The target is an archaeal DUF1922 domain-containing protein, or possibly one domain of it, and the binder is a nanobody of 124 residues. Both chains are numbered sequentially, so the nanobody's positions follow no antibody numbering scheme.

Target sequence: MTEKERFWIIKCPRCHTHQIADSRNKSKTCSQCSRRFEILDLPILASAKDAREARAIVAELKMPRTTLSEPKVI

Starting nanobody: QVQLQESGGGLVQAGGSLRLSCTVSGRTFSYYITGWFRQAAGKGREFVAAMSGSGDTTYHTDSVKGRFTISKDSAKNTMYLQMNSLKPEDTAVYYCAHGVVPIPRTGEFTSDNWGQGTQVTVSS

Folding the sequences together gives this model.
Amino acid sequence: MTEKERFWIIKCPRCHTHQIADSRNKSKTCSQCSRRFEILDLPILASAKDAREARAIVAELKMPRTTLSEPKVI
Amino acid sequence: QVQLQESGGGLVQAGGSLRLSCTVSGRTFSYYITGWFRQAAGKGREFVAAMSGSGDTTYHTDSVKGRFTISKDSAKNTMYLQMNSLKPEDTAVYYCAHGVVPIPRTGEFTSDNWGQGTQVTVSS
Repeated sequence: MTEKERFWIIKCPRCHTHQIADSRNKSKTCSQCSRRFEILDLPILASAKDAREARAIVAELKMPRTTLSEPKVI
Repeated sequence: QVQLQESGGGLVQAGGSLRLSCTVSGRTFSYYITGWFRQAAGKGREFVAAMSGSGDTTYHTDSVKGRFTISKDSAKNTMYLQMNSLKPEDTAVYYCAHGVVPIPRTGEFTSDNWGQGTQVTVSS
């Protein structure tokens, strides 16, 4: 049996904002739009051991995927 | 743009072993789940194994559990799939995938980022 990490990064099913959920819970209330939802039904975009890592992941995910592959050259 | 480079495929006799490698660039490797899917001729792509970015959580489909071991070298942004006790039914194109997305209730895994694939052929 594989252990799960403490925090899961998901998107609110209503407003699509990134949320950090405690993986031990069954539900979460969206911090943006207040929708309550079941976290086990949602795709887990990433996971983290602690809250600092979870926040760093959300920051990276907010960048468009097609623009992350090439740094800007001045 | 995430870039994936796969290697290690080939032809092997049943009971043999292969080790697949996948190098990931363009994102912070340790943040995301990276893993392997496979597709046999004429069939759909199926999940094989994945590992969380931290390395603390691993996932294996039932048919490979105990035979395949997933591991990583975060300093090299590289993930490995050690395939032991290979069977003819393991024959497929194996794809490295980054940003693998599980759905806990269904046990499904998906990804939008795939490598080009490496052929694994297991002869009887």

The target's site combines strands (W8, E38 and I44 to S47), helices (I39 to D41, E53, I57, E60 and L61) and loops (E3 to E5, L42, P43 and K49). It mixes hydrophobic side chains with charged ones, most of them acidic.

All structures and binding outcomes here come from calculation, and none from experiment. Each round makes substitutions in the parent, meaning the best nanobody so far, and these are carried forward only if the variant outranks it. The first parent is the starting sequence, which has no reliably modelled position on the target.

## Round 1: D56→P

Substituting D56→P in CDR2 is predicted to be neutral. The proline only grazes target E3. Removing a negative charge might seem useful against an acidic site, but it does not measurably help here, and the starting sequence remains the parent.

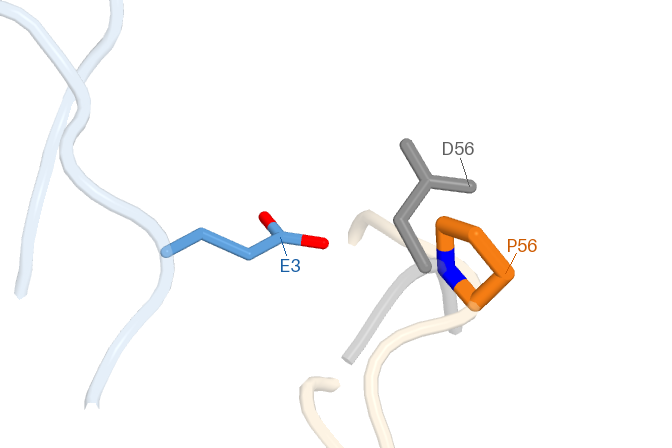
D56→P near target E3, with the old binder laid onto the new pose; in the close-ups, old side chains are gray, new ones orange and target residues blue. Only one of the repeated predictions is pictured each time, with dashes for its possible hydrogen bonds; a bond that most other predictions lack is treated as absent in the text.

## Round 2: S54→P and P104→I

With S54→P in CDR2 and P104→I in CDR3, computed binding goes down. One loop gains a backbone-restricting proline while the other loses one. Neither parent nor variant docks reliably, so contacts cannot explain the decline.

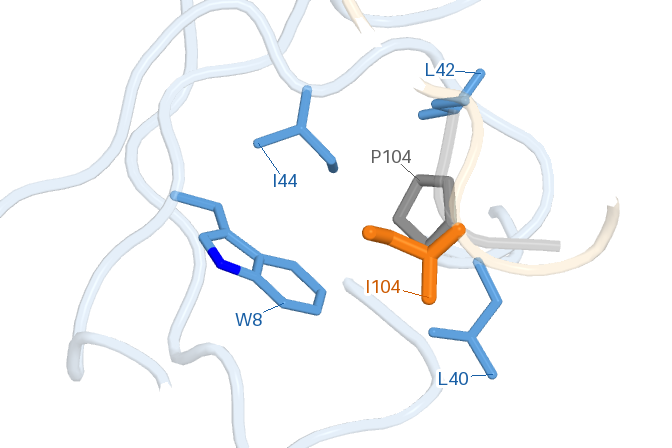
P104→I with target W8, L40, L42 and I44.

## Round 3: Y32→L

The CDR1 substitution Y32→L leaves predicted binding about level. The leucine brushes target L45, a reasonable hydrophobic partner, but so light a touch is apparently too little to matter. The parent keeps its tyrosine.

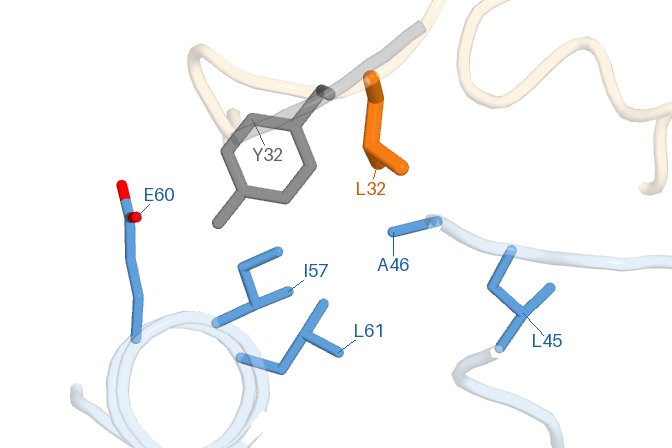
Y32→L with target L45, A46, I57, E60 and L61.

## Round 4: R27→Y and P104→W

R27→Y in CDR1 together with P104→W in CDR3 is disfavored by the calculation. Large aromatic side chains can bury a lot of surface, but only where there is a place for them. The variant finds no dependable orientation, leaving the cause of the loss unknown.

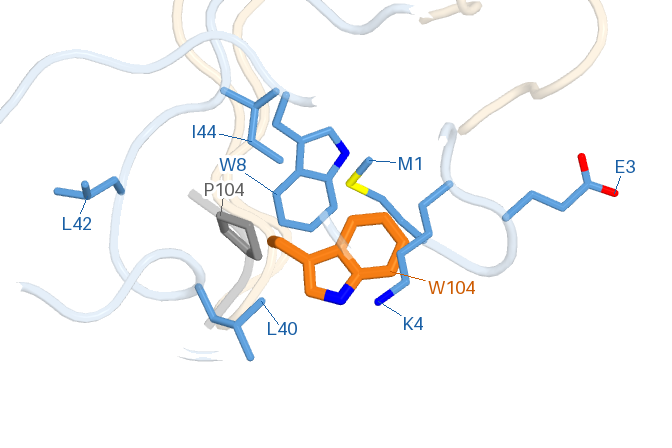
P104→W with target residues including W8, L40, L42 and I44.

## Round 5: R27→K and S52→M

The predicted effect of R27→K in CDR1 and S52→M in CDR2 is neutral. Lysine preserves the positive charge, and methionine replaces a small hydroxyl-bearing side chain with a flexible, nonpolar one. Placement on the target remains uncertain, and neither is kept.

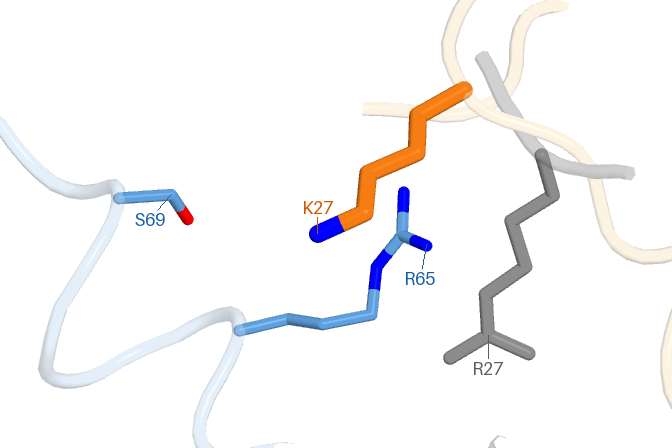
R27→K with target R65 and S69, the old binder laid onto the new pose.

## Round 6: R27→Y and Y32→R

Combining R27→Y and Y32→R makes little difference to computed binding. The pair effectively moves a positive charge along CDR1 and an aromatic ring the opposite way. There is still no trustworthy complex to interpret, and the starting sequence stays the parent.

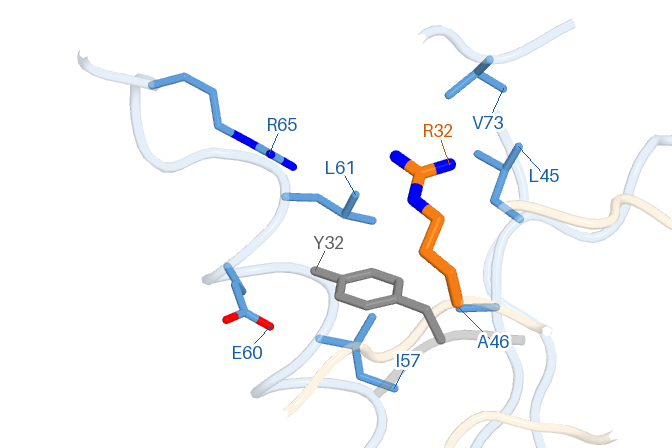
Y32→R with target residues including L45, I57, E60 and L61.

## Round 7: P102→Y

P102→Y in CDR3 is predicted to be strongly beneficial. The nanobody now takes up a defined position, with its Y102 packed against target I44 and a hydrogen bond joining the backbones of these residues.

Proline lacks an amide hydrogen and restricts backbone shape, so replacing it plausibly lets CDR3 pair with the target's strand. The tyrosine ring also supplies a broad surface for the isoleucine to lie against. This variant becomes the parent.

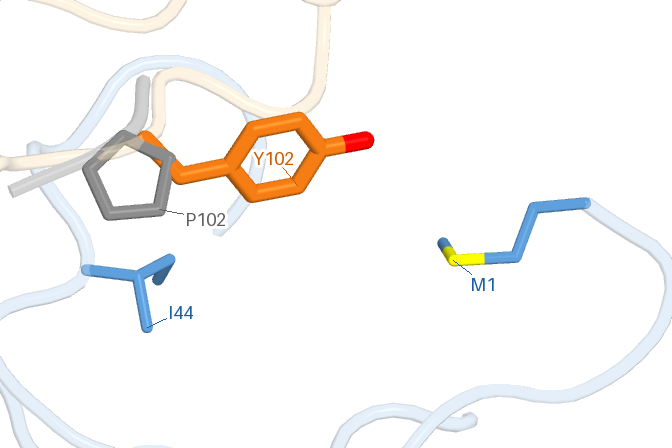
P102→Y with target M1 and I44.

## Round 8: R27→P and Y102→G

Computed binding falls with R27→P and Y102→G. Binder R27 rests against target S69 in the parent, whereas proline makes no lasting contact. Glycine keeps the backbone hydrogen bond to target I44 but loses the packing.

Elsewhere, a hydrogen bond to target E5 passes from binder T57 to S54, and binder I103 meets target D41. The backbone bond alone seems insufficient, although either substitution could account for the loss.

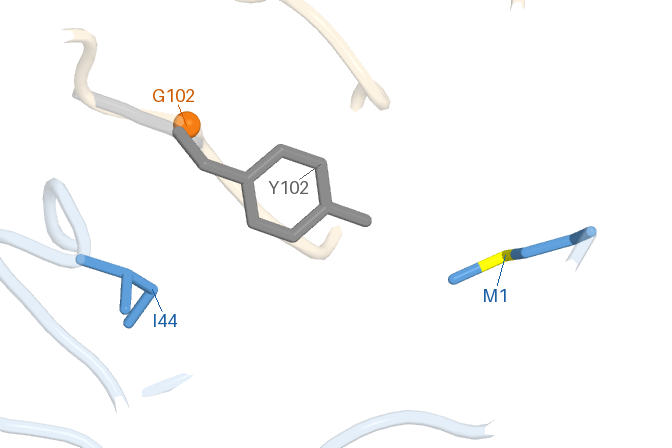
Y102→G with target M1 and I44.

## Round 9: I33→L and S52→T

The calculation favors I33→L in CDR1 combined with S52→T in CDR2. Binder S52 only skims target E5 and S47, while T52 packs against E5 and hydrogen-bonds to it. Threonine keeps the hydroxyl that suits a carboxylate and adds a methyl group for packing.

Binder L33, like the isoleucine before it, lightly touches target L45 and A46. Binder F29 gains packing on target I57, and binder V101 on target I44 and L45. The benefit may reflect a closer overall fit and cannot be assigned to one substitution. Both enter the parent.

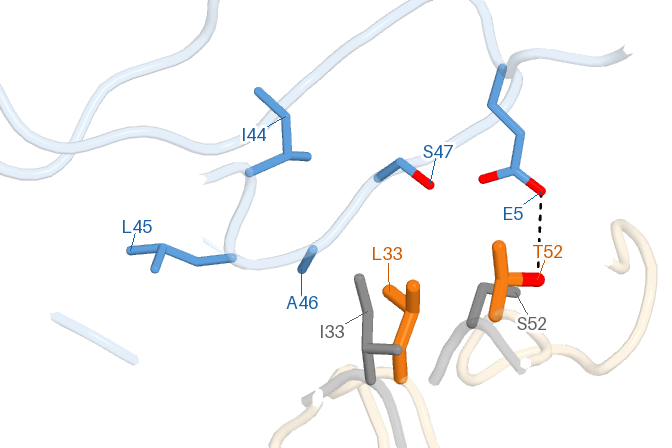
S52→T and I33→L with target E5, I44, L45, A46 and S47.

## Round 10: Y31→I and I103→R

Y31→I in CDR1 and I103→R in CDR3 have a positive predicted effect. Binder Y31 lies against target I57 and E60, while the smaller isoleucine lies against E60 and L61. Binder I103 packs on target D41, but arginine merely grazes P43 and forms no salt bridge.

The new salt bridge instead joins binder R27 to target E60. Binder L33 also settles onto target A46, while binder F29 leaves target I57, E60 and L61. A better seating of CDR1 against the helix is a plausible explanation, though the substitutions are not tested separately. Both are carried forward.

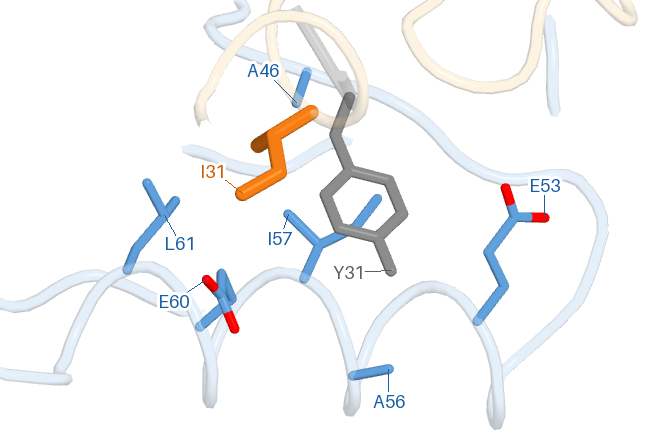
Y31→I with target residues including I57, E60 and L61.

## Round 11: I31→Y and Y102→I

The reversion I31→Y, paired with Y102→I, is predicted to be deleterious. The nanobody shifts, position 31 trades target L61 for I57, and the salt bridge from binder R27 to target E60 disappears.

The parent's Y102 by now packs on target W8 as well as I44. Isoleucine keeps the packing and backbone bond with I44 but contacts target M1 in place of W8. Losing either the aromatic contact or the salt bridge could explain the decline.

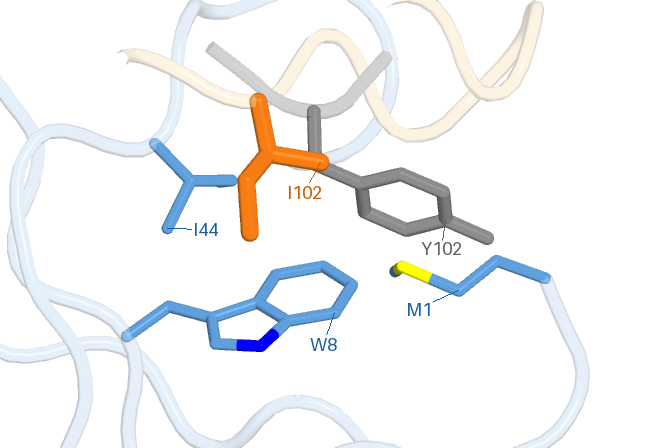
Y102→I with target M1, W8 and I44.

## Round 12: Y102→R

On its own, Y102→R is disfavored by the calculation. Arginine retains the backbone bond and packing with target I44 and adds a salt bridge to target E3, but gives up W8. Binder T57, T58 and Y59 pick up target K4, while binder L33 loses target A46.

This round isolates position 102, where tyrosine outranks arginine despite the new contacts. A flat ring against tryptophan is probably worth more here than a charge pair, which must compete with water.

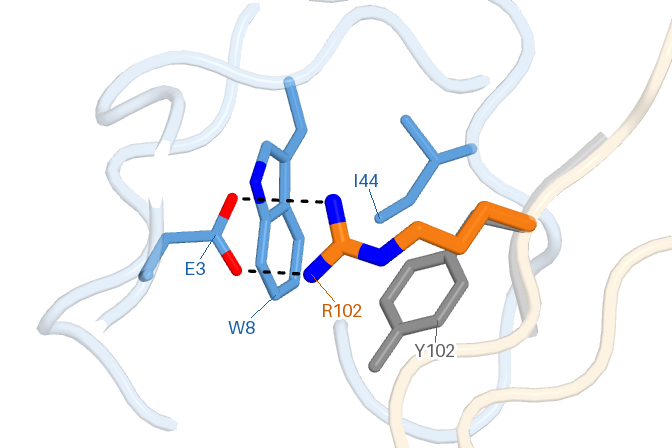
Y102→R with target E3, W8 and I44.

## Round 13: T52→Y and T57→Q

Computed binding drops sharply with T52→Y and T57→Q in CDR2. In the parent, both threonines pack on target E5, and T57 supplies the hydrogen bond to it. Tyrosine contacts target S47 instead. Glutamine packs on target E3 and E5, but its hydrogen bond goes to the backbone of E3.

The nanobody moves, and its L33 comes away from target A46. The larger side chains seem to spoil a close fit around E5, though their separate contributions are unknown.

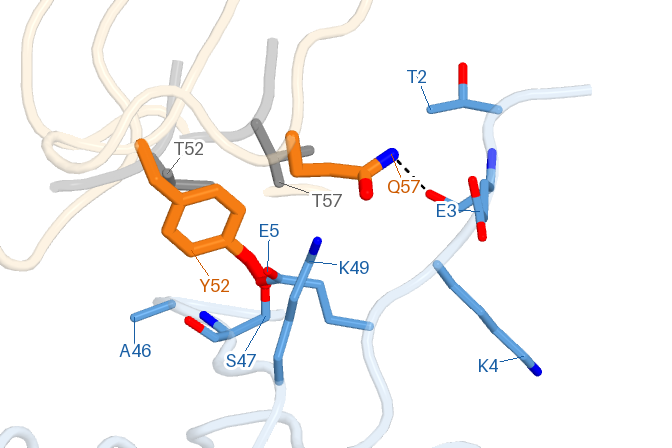
T57→Q and T52→Y with target residues including E3, E5 and S47.

## Round 14: R27→S and P104→S

The predicted effect of R27→S and P104→S is negative. Serine at binder position 27 cannot keep the salt bridge to target E60 and only brushes target R65 and T66. Binder P104 nestles against target W8, L40 and I44, whereas serine loses I44 and gains a backbone hydrogen bond with L40.

New contacts elsewhere, including a hydrogen bond from binder R103 to the backbone of target D41, do not compensate. The missing charge pair and the reduced hydrophobic packing are both plausible causes.

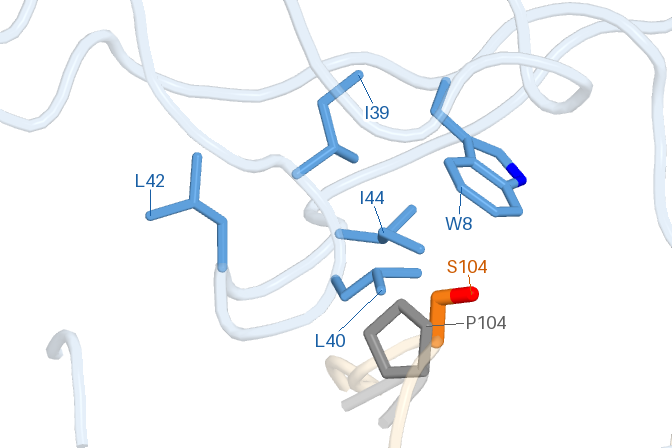
P104→S with target W8, I39, L40, L42 and I44.

## Round 15: Y32→T and V101→T

Y32→T in CDR1 with V101→T in CDR3 lowers computed binding. Binder Y32 packs on target L45 and L61, which the shorter threonine hardly reaches. Binder V101 packs on target P43 and L45, and its replacement on I44 and L45.

Threonine resembles valine in shape but brings a hydroxyl to a nonpolar surface. Either substitution may therefore weaken the hydrophobic fit around target L45, even though binder Y102 gains a hydrogen bond to target W8.

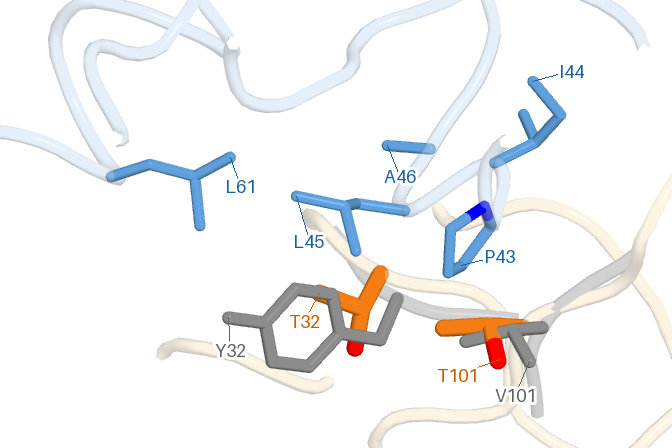
V101→T and Y32→T with target P43, I44, L45, A46 and L61.

## Round 16: S54→Y and Y102→K

S54→Y and Y102→K are together predicted to be strongly deleterious. Tyrosine at binder position 54 turns a glancing contact with target E53 into packing. Lysine at 102 keeps the backbone bond to target I44 but packs on neither I44 nor W8. That loss fits the earlier replacements of Y102, although S54→Y may contribute to the size of the drop.

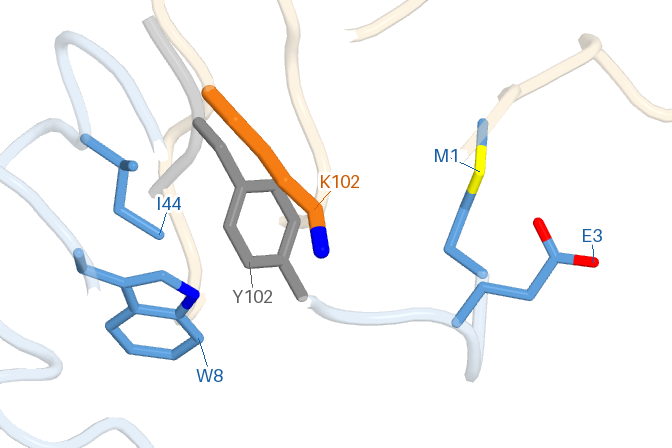
Y102→K with target M1, E3, W8 and I44.

## Round 17: R103→Q and P104→V

The calculation disfavors the neighboring CDR3 substitutions R103→Q and P104→V. Glutamine grazes target P43 just as arginine does, and valine keeps proline's contacts with target W8, L40 and I44. Binder Y59 and Y102 even gain packing on target M1.

The contacts do not explain this result. Proline may help hold the loop's shape, or the positive charge may suit the acidic surroundings.

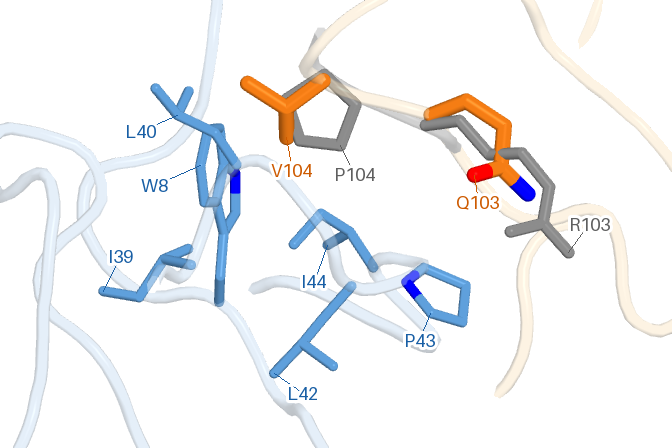
P104→V and R103→Q with target residues including W8, L40, P43 and I44.

## Round 18: Y32→H

Y32→H is predicted to be neutral. Histidine keeps tyrosine's packing on target L61 and exchanges packing on target L45 for a hydrogen bond to its backbone. The trade appears roughly even, suggesting that a smaller, more polar ring is tolerated here. The parent retains Y32.

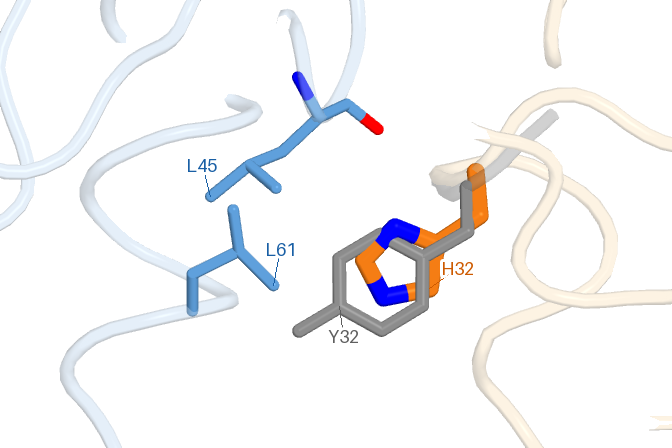
Y32→H with target L45 and L61.

## Round 19: S111→A

With S111→A in CDR3, computed binding is essentially unchanged. Neither side chain makes a persistent contact with the target, so removing the hydroxyl has little to disturb at the interface. The substitution is not kept.

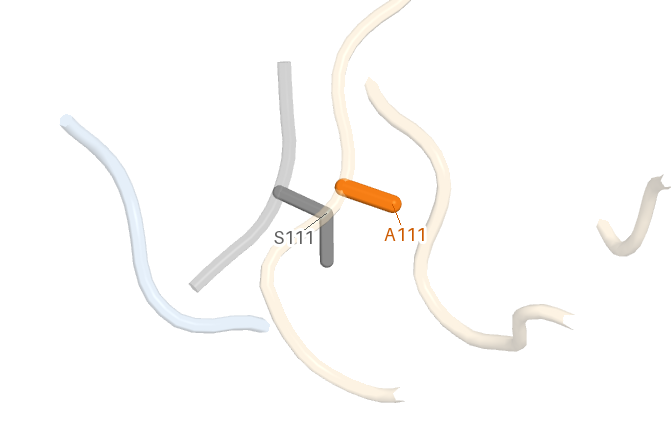
S111→A, with no target residue close enough to be drawn.

## The resulting design

The best design overall is the parent from round 10, carrying Y31→I, I33→L, S52→T, P102→Y and I103→R. Its predicted binding is far better than that of the starting nanobody, and its interface is modelled with confidence.

Final nanobody: QVQLQESGGGLVQAGGSLRLSCTVSGRTFSIYLTGWFRQAAGKGREFVAAMTGSGDTTYHTDSVKGRFTISKDSAKNTMYLQMNSLKPEDTAVYYCAHGVVYRPRTGEFTSDNWGQGTQVTVSS

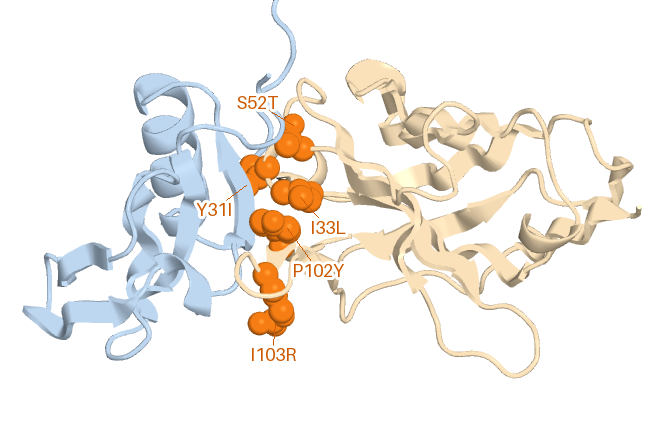
The whole final complex, with the target pale blue, the binder pale orange and the side chains that differ from the start shown as orange spheres.

## What this target wants from a binder

Above all, the predictions favor a CDR3 that pairs with the target's backbone and covers the hydrophobic surface beside it. Binder position 102 does best as tyrosine, which combines a backbone bond to target I44 with packing on I44 and W8. Nonpolar neighbors extend the cover, with binder V101 on target P43 and L45 and binder P104 on target W8, L40 and I44. Binder R105, never varied, adds packing and a backbone bond with target L40 and a salt bridge to target D41.

In CDR1, the favored arrangement has arginine at 27 pairing with target E60, a compact hydrophobe at 31 against target E60 and L61, a ring at 32 beside target L45 and L61, and leucine at 33 on target A46. In CDR2, it has small threonines at 52 and 57 around target E5. Binder D56 packs on target K49 but lies near the like-charged target E53, a possible repulsion left untested in the docked design.

The calculations argue against proline or a positively charged side chain at binder position 102, bulky replacements for the pair of CDR2 threonines, and thinning the hydrophobic packing around target W8, I44 and L45. Every variant that replaces binder P104 is also disfavored, though, as for most positions, that evidence comes from paired substitutions. An added hydrogen bond or salt bridge is not predicted to be enough when it comes at the cost of the central packing.